# Side-chain swaps in a minibinder against guanylate kinase

The surface that the binder covered on guanylate kinase from Rhodobacterales comprised a helical face, a neighbouring hydrophobic patch, and a polar region of strands and loops. All structures and binding outcomes described here were computed, and none was measured experimentally.

Target sequence: MAYRQLNPGILIVLSSPSGAGKTSLATDIVGKNKEVVFSVSVTTRSPRRGEIEGREYYFTDRSKFDSMVRKSEFIEYAEVFGNFYGTPKKDIETLIRRGRDVIFDVDWQGGTQIRNSHLASSVVSIFILPPSIHVLKERLLSRAQDDQSTVDARMLEARSEISHWTEYDYVLINDDFVKVRDCIIKIIEVEKMRRQRQSLLPDFIAHLNNEFDLIKDKM

Starting binder sequence: HFDRYGEGATEQEEMRRILLYLANFAERFGPDPEHKRATIAVARAYLAKYPDDEQVRAVLARLEAL

Predicted structure:
Amino acid sequence: MAYRQLNPGILIVLSSPSGAGKTSLATDIVGKNKEVVFSVSVTTRSPRRGEIEGREYYFTDRSKFDSMVRKSEFIEYAEVFGNFYGTPKKDIETLIRRGRDVIFDVDWQGGTQIRNSHLASSVVSIFILPPSIHVLKERLLSRAQDDQSTVDARMLEARSEISHWTEYDYVLINDDFVKVRDCIIKIIEVEKMRRQRQSLLPDFIAHLNNEFDLIKDKM
Amino acid sequence: HFDRYGEGATEQEEMRRILLYLANFAERFGPDPEHKRATIAVARAYLAKYPDDEQVRAVLARLEAL
Repeated sequence: MAYRQLNPGILIVLSSPSGAGKTSLATDIVGKNKEVVFSVSVTTRSPRRGEIEGREYYFTDRSKFDSMVRKSEFIEYAEVFGNFYGTPKKDIETLIRRGRDVIFDVDWQGGTQIRNSHLASSVVSIFILPPSIHVLKERLLSRAQDDQSTVDARMLEARSEISHWTEYDYVLINDDFVKVRDCIIKIIEVEKMRRQRQSLLPDFIAHLNNEFDLIKDKM
Repeated sequence: HFDRYGEGATEQEEMRRILLYLANFAERFGPDPEHKRATIAVARAYLAKYPDDEQVRAVLARLEAL
């Protein structure tokens, strides 16, 4: 009932360099807010032990994936060294129509496709920065087992991600997990207050105008 | 939460992902000379460990051609 009366959901593109805390923030938000969900991608890689169809991914073969690309069935897709990943448009459309907000945990390439999609007007983009490069590097080193060349590569990737900070609607510095999480929740709430996202407003205004007409007739 | 690049990836898989990402970035936005040089150094260090990785060898060739 309550969700039936809510405005359409929004698409949240949440991006950060690795080690800035994005995954922990997104997981906590989804775990504490029933209306916020993750997207589930289609992939051509084989399931790993413990993965379940429809939970982590929808698993498919390359031929079917390529057919979906040709039919424009993905809101975003990417190749990662021979394995393909894509997010079905229809799943996202259904979720937002039902008032669910969808978090996309993607890099700038996936974010660009979503922002340029047919759902562009529903998109809110948020970039999460580490509080310093020292903290970023410390978190990357603490992942254990990574050698120095892997850390160097991740630092280069992080610099590239950060260089695109101006492409995002919101930029947050993660120096306090709870504060940043609460800021993301506030952004979602405020964005849903924009008149353009409130699909029921025209009907509500029409109702108010009818009430004015009824009062005038009694006069 | 499961992402396409994260949980379960080996160090080798992660390095390949990052190198492809950096090459695509340099091609799309034009290479900053220092970023390009550093990326090439990482690709060469990778290939010293995994000399038969033809995907990364192709990535290195793309970077050197920029």

The 66-residue binder had three helices. The first lay along the target's helical face, from Ser149 to His164, and also met target Trp108 and the patch at Val80 and Phe81. The binder's N-terminal loop reached the polar region around target Tyr57. A script chose the swaps, making each variant from the best design so far, termed the incumbent. Swapped residues were always the binder's.

(1) In comparison to the starting design, the binder carrying tyrosine in place of Leu20 and lysine in place of Arg28 showed a gain in predicted affinity. In the first helix, Leu20 had rested against target Phe81; tyrosine kept that contact, reached Val80 and hydrogen-bonded to Glu79. Lys28 lay against target Trp108, as arginine had. Tyrosine seemed the likelier contributor, although this variant did not separate the swaps. Both were carried forward.

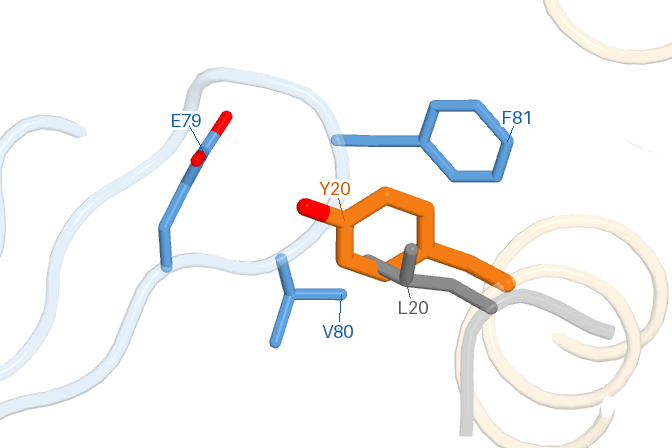
Tyrosine (orange) in place of binder Leu20 (gray), with target Glu79, Val80 and Phe81 in blue. These views use one predicted model apiece and draw its polar contacts as dashes; the text goes by what most predictions agree on, which may be fewer bonds.

(2) The sequence containing glutamine in place of His1, proline in place of Asp3, leucine in place of Gly8 and arginine in place of Glu14 was predicted to bind far more loosely. Glu14 had formed a salt bridge with target Arg154. Arginine paired with target Asp146 instead but remained near Arg154, suggesting repulsion, though the loop swaps may have shared responsibility. The incumbent stood.

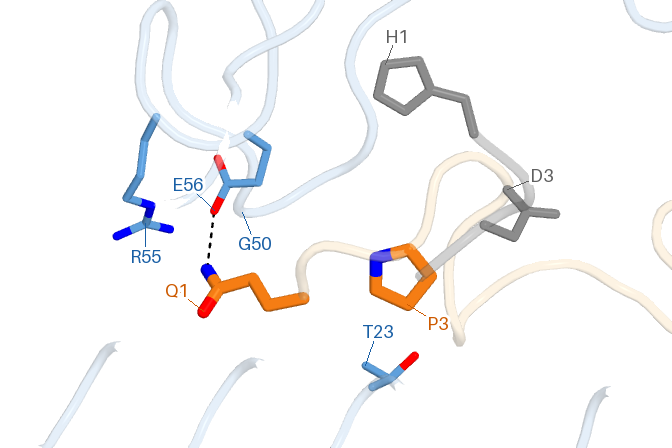
Glutamine and proline in place of His1 and Asp3, with target Arg55 and Glu56 and the old binder laid onto the new pose.

(3) The computed consequence of aspartate in place of Phe29 and phenylalanine in place of Leu63 was greatly weakened binding. Phe29 had packed against target Trp108 and His164, whereas the short, charged aspartate engaged neither. Position 63 made no lasting target contact in either form, so lost aromatic packing was the more plausible cause. The pair was discarded.

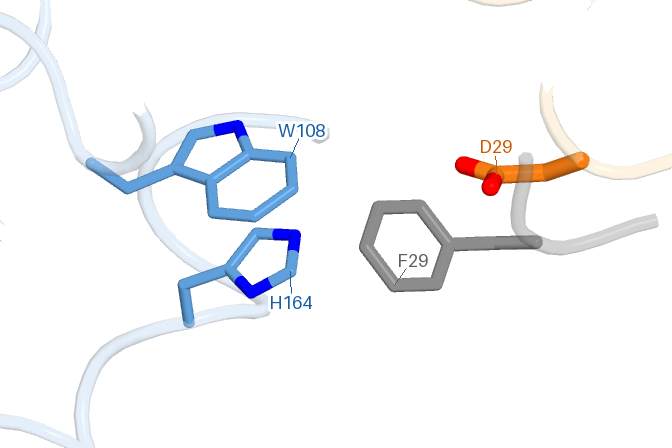
Aspartate in place of Phe29, with target Trp108 and His164.

(4) Relative to the incumbent, phenylalanine in place of His35 scarcely altered the modelled association. This second-helix position exchanged a hydrogen bond to target Ser160 for packing against Leu156 and Ser160, perhaps an even trade. The incumbent was retained.

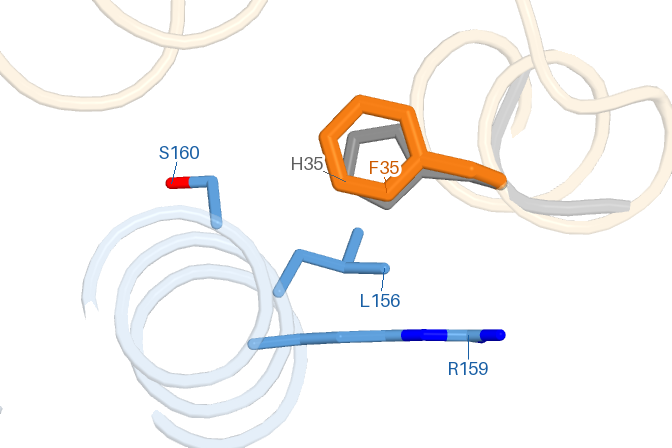
Phenylalanine in place of His35, with target Leu156, Arg159 and Ser160.

(5) Valine in place of Arg4, glutamate in place of Gly6, tyrosine in place of Glu14 and arginine in place of Tyr21 were computed against the incumbent; the outcome was strongly negative for binding. Tyr21 had hydrogen-bonded to target Trp108 and Glu161, and Arg4 had lain against target Asp105. The variant could not be placed reliably on the target, so no new contacts could explain the loss, and it was dropped.

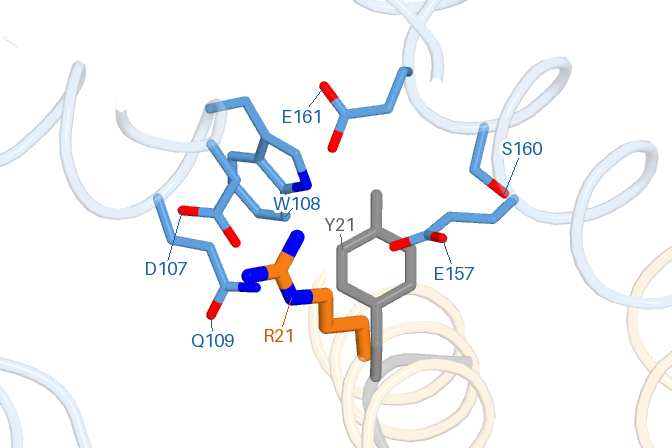
Arginine in place of Tyr21, with target Trp108, Glu157, Ser160 and Glu161.

(6) Put simply, alanine in place of Glu14 was predicted to leave the binder sticking much as before. The salt bridge to target Arg154 gave way to a glancing contact, implying that the pair had contributed little, as is common when water competes for charged groups. The swap was not kept.

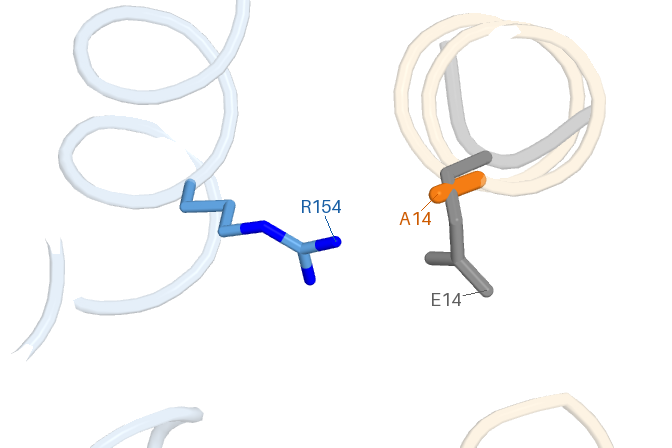
Alanine in place of Glu14, with target Arg154.

(7) Compared with the incumbent, the binder carrying proline in place of Glu7 gained predicted affinity. Glutamate had only grazed target Arg48, and proline only grazed Arg48 and Glu51. Nearby, however, binder Tyr5 and Gly6 acquired backbone hydrogen bonds to target Tyr57. Proline restricts backbone rotation and may have held the loop in a suitable shape. This variant became the incumbent.

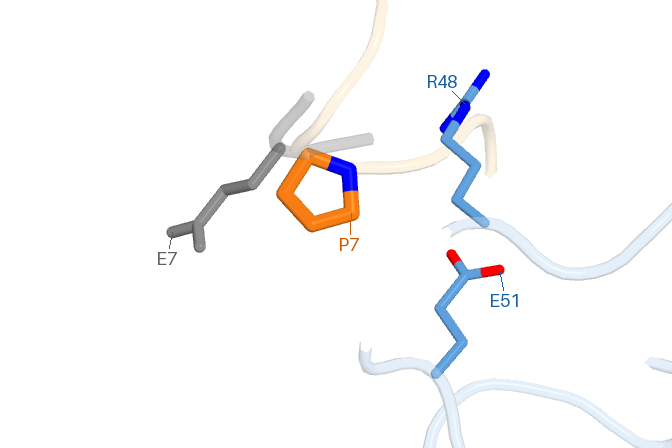
Proline in place of Glu7, with target Arg48 and Glu51.

(8) The sequence containing phenylalanine in place of His35, leucine in place of Lys36, serine in place of Thr39 and phenylalanine in place of Leu63 was predicted to bind more tightly. Phe35 again traded the bond to target Ser160 for packing against Leu156, which position 39 merely brushed before and after. Positions 36 and 63 had no lasting target contact. Since Phe35 alone had been neutral, the contacts did not explain the gain; altered packing within the binder was one possibility. All four swaps were carried forward.

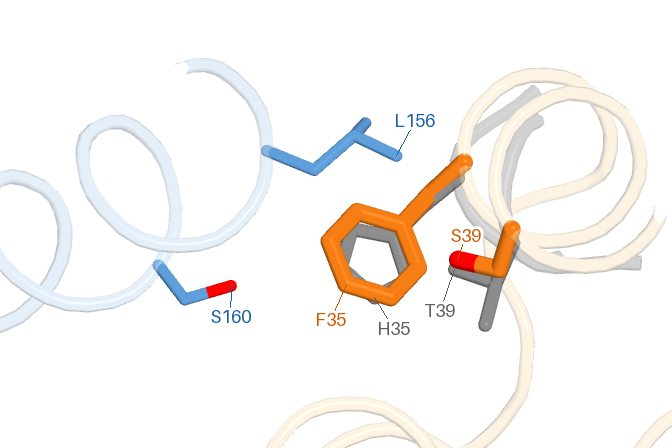
Phenylalanine and serine in place of His35 and Thr39, with target Leu156 and Ser160.

(9) Histidine in place of Tyr5 and lysine in place of Arg16 had the predicted consequence of weakened binding. Tyr5 had rested against target Val80 and Tyr85 and made backbone hydrogen bonds to Arg48 and Tyr57; histidine sustained none of these. Lys16 preserved the contact with target Phe81, making the loop swap the likelier cause. Neither was adopted.

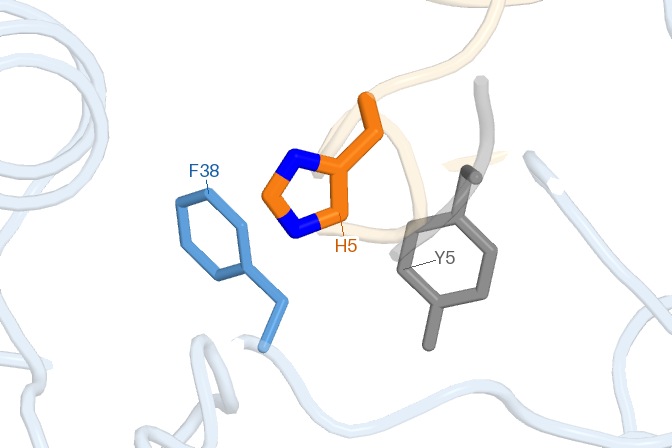
Histidine in place of Tyr5, with target Phe38 and the old binder laid onto the new pose.

(10) Relative to the incumbent, tryptophan in place of Gly6 and methionine in place of Tyr20 greatly weakened the modelled association. Tryptophan reached target Val80 but lacked glycine's backbone bond to Tyr57, while methionine lost tyrosine's hold on target Glu79, Val80 and Phe81. Either a crowded loop or the vacated patch could have been responsible. Both swaps were rejected.

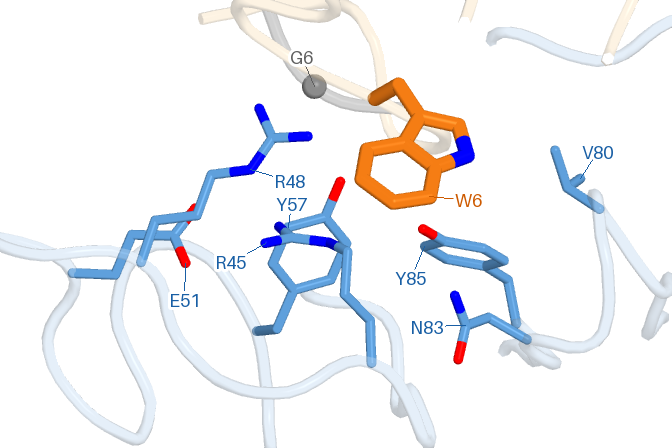
Tryptophan in place of Gly6, with target Arg48, Tyr57, Val80 and Tyr85.

(11) When arginine in place of Asp3 and tyrosine in place of Arg16 were computed against the incumbent, the outcome was strongly negative for binding. Asp3 had sat near the like charge of target Asp105, and Arg16 against target Phe81. Charge reversal might have relieved that repulsion, but no dependable complex emerged, leaving the loss unexplained. The incumbent remained.

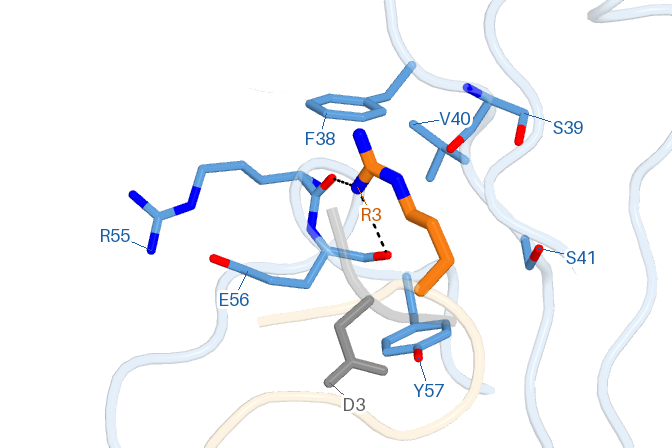
Arginine in place of Asp3, with target Phe38, Ser41, Arg55 and Tyr57.

(12) In plain terms, leucine in place of Tyr20 was expected to make the binder stick less tightly. Leucine still met target Val80 and Phe81 but lost both packing and hydrogen bonding with Glu79. This reversion isolated tyrosine's benefit and suggested that it came from reaching the acidic edge of the patch. Tyrosine stayed.

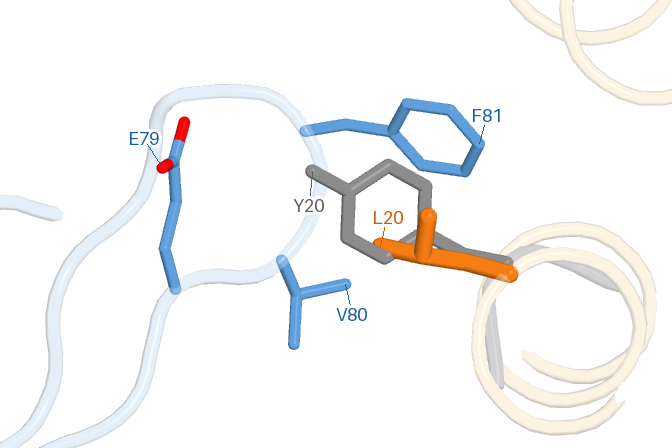
Leucine in place of Tyr20, with target Glu79, Val80 and Phe81.

(13) Against the incumbent, the binder carrying methionine in place of Asp3, aspartate in place of Glu13, methionine in place of Phe29 and serine in place of Ala45 showed a large loss of predicted affinity. Met3 gained packing against target Phe38 and Asp105, and position 45 still only skimmed target Ser149. However, the shorter Asp13 lost the salt bridge to target Arg48, and Met29 lost target Trp108. These costs may have accumulated, and the variant was set aside.

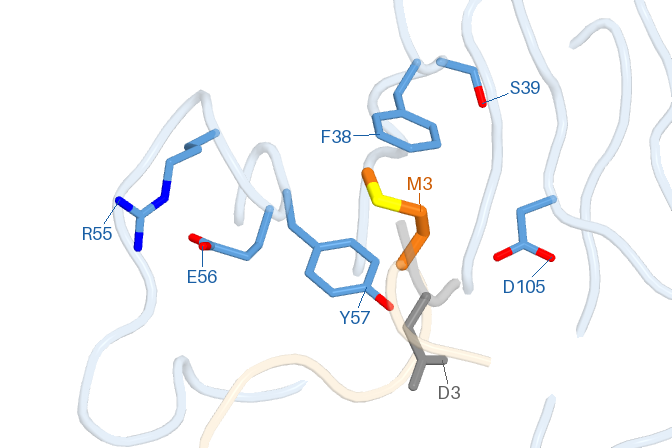
Methionine in place of Asp3, with target Phe38, Tyr57 and Asp105.

(14) The sequence containing phenylalanine in place of Tyr21 and histidine in place of Phe25 was predicted to bind about as tightly as the incumbent. Lacking a hydroxyl, Phe21 gave up the hydrogen bonds to target Trp108 and Glu161 and met Val80 instead. His25 kept the packing against target Trp108 and added a hydrogen bond to His164, possibly compensating. The pair was not carried forward.

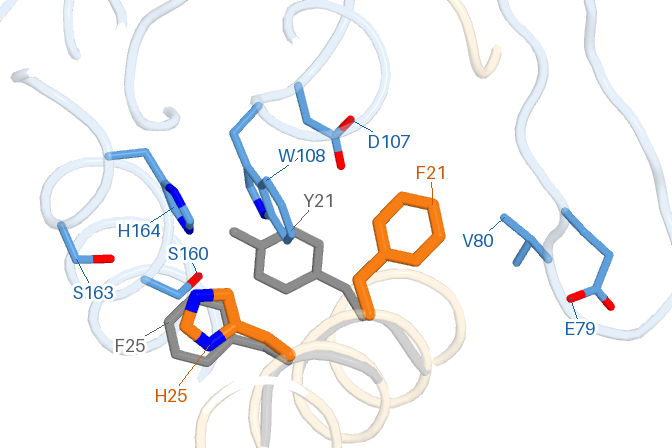
Phenylalanine and histidine in place of Tyr21 and Phe25, with target Val80, Trp108 and His164.

(15) The modelled consequence of isoleucine in place of Tyr20 was much weaker binding. Isoleucine kept no steady hold on target Glu79, Val80 or Phe81, and the binder's loop also lost contacts. Because the equally hydrophobic leucine had still reached the patch, branching close to the backbone probably suited this helical position poorly. The swap was discarded.

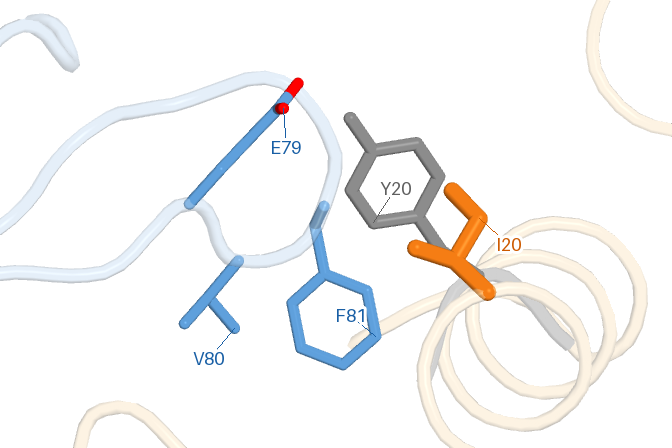
Isoleucine in place of Tyr20, with target Glu79, Val80 and Phe81.

(16) Relative to the incumbent, isoleucine in place of Val56 sharply weakened the predicted association. Valine, in the third helix, had lightly touched target Phe81, and isoleucine made no lasting contact, a difference too small to explain the result. Binder Arg4 and Gly6 lost hydrogen bonds to target Ser41 and Tyr57, respectively, so the added bulk may have shifted the binder. Valine was retained.

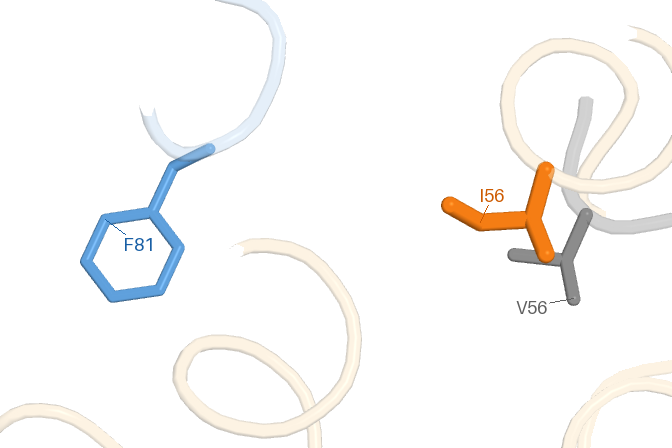
Isoleucine in place of Val56, with target Phe81.

(17) Computed against the incumbent, methionine in place of Phe29 was negative for binding. Methionine kept the contact with target His164 but lost Trp108, suggesting that a flexible chain bridged the two rings less well than an aromatic one. It was not adopted.

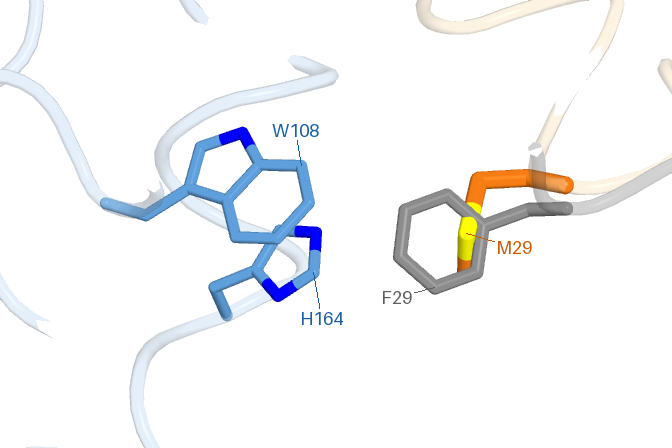
Methionine in place of Phe29, with target Trp108 and His164.

The best design overall was variant 8, predicted to bind far better than the start. It had acquired Pro7, Tyr20, Lys28, Phe35, Leu36, Ser39 and Phe63, and its interface was modelled with confidence.

Final binder sequence: HFDRYGPGATEQEEMRRILYYLANFAEKFGPDPEFLRASIAVARAYLAKYPDDEQVRAVLARFEAL

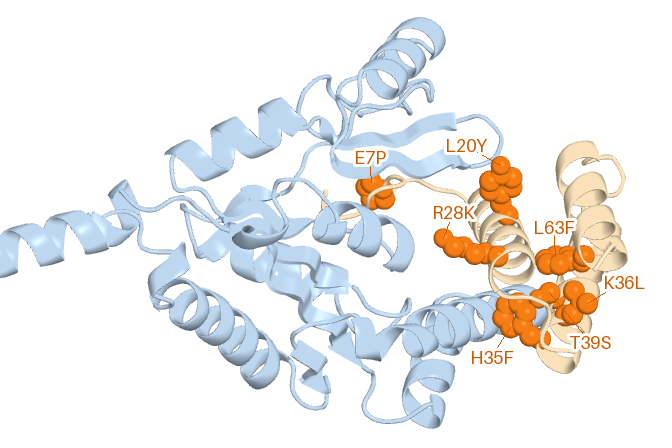
The final complex, with the target pale blue, the binder pale orange and side chains that differ from the start as orange spheres.

The predictions favored an aromatic first helix: tyrosine at binder position 20 to span target Glu79, Val80 and Phe81, and phenylalanine at 29 to bridge target Trp108 and His164. Binder positions 21 and 25 tolerated a joint change to other rings, while Met15, Ile18 and Leu22 supplied hydrophobic packing that was never varied. In the binder's loop, the predictions favored proline at 7, with Arg4, Tyr5 and Gly6 retained for their contacts around target Tyr57. The swaps at 35, 36, 39 and 63 were supported only as a group, and the salt bridge from Glu14 appeared dispensable. The predictions disfavored aliphatic residues at 20, non-aromatic residues at 29 and isoleucine at 56. Less certainly, because these came with other swaps, they also argued against histidine at 5, bulk at 6, a shorter acid at 13 and positive charge at 14.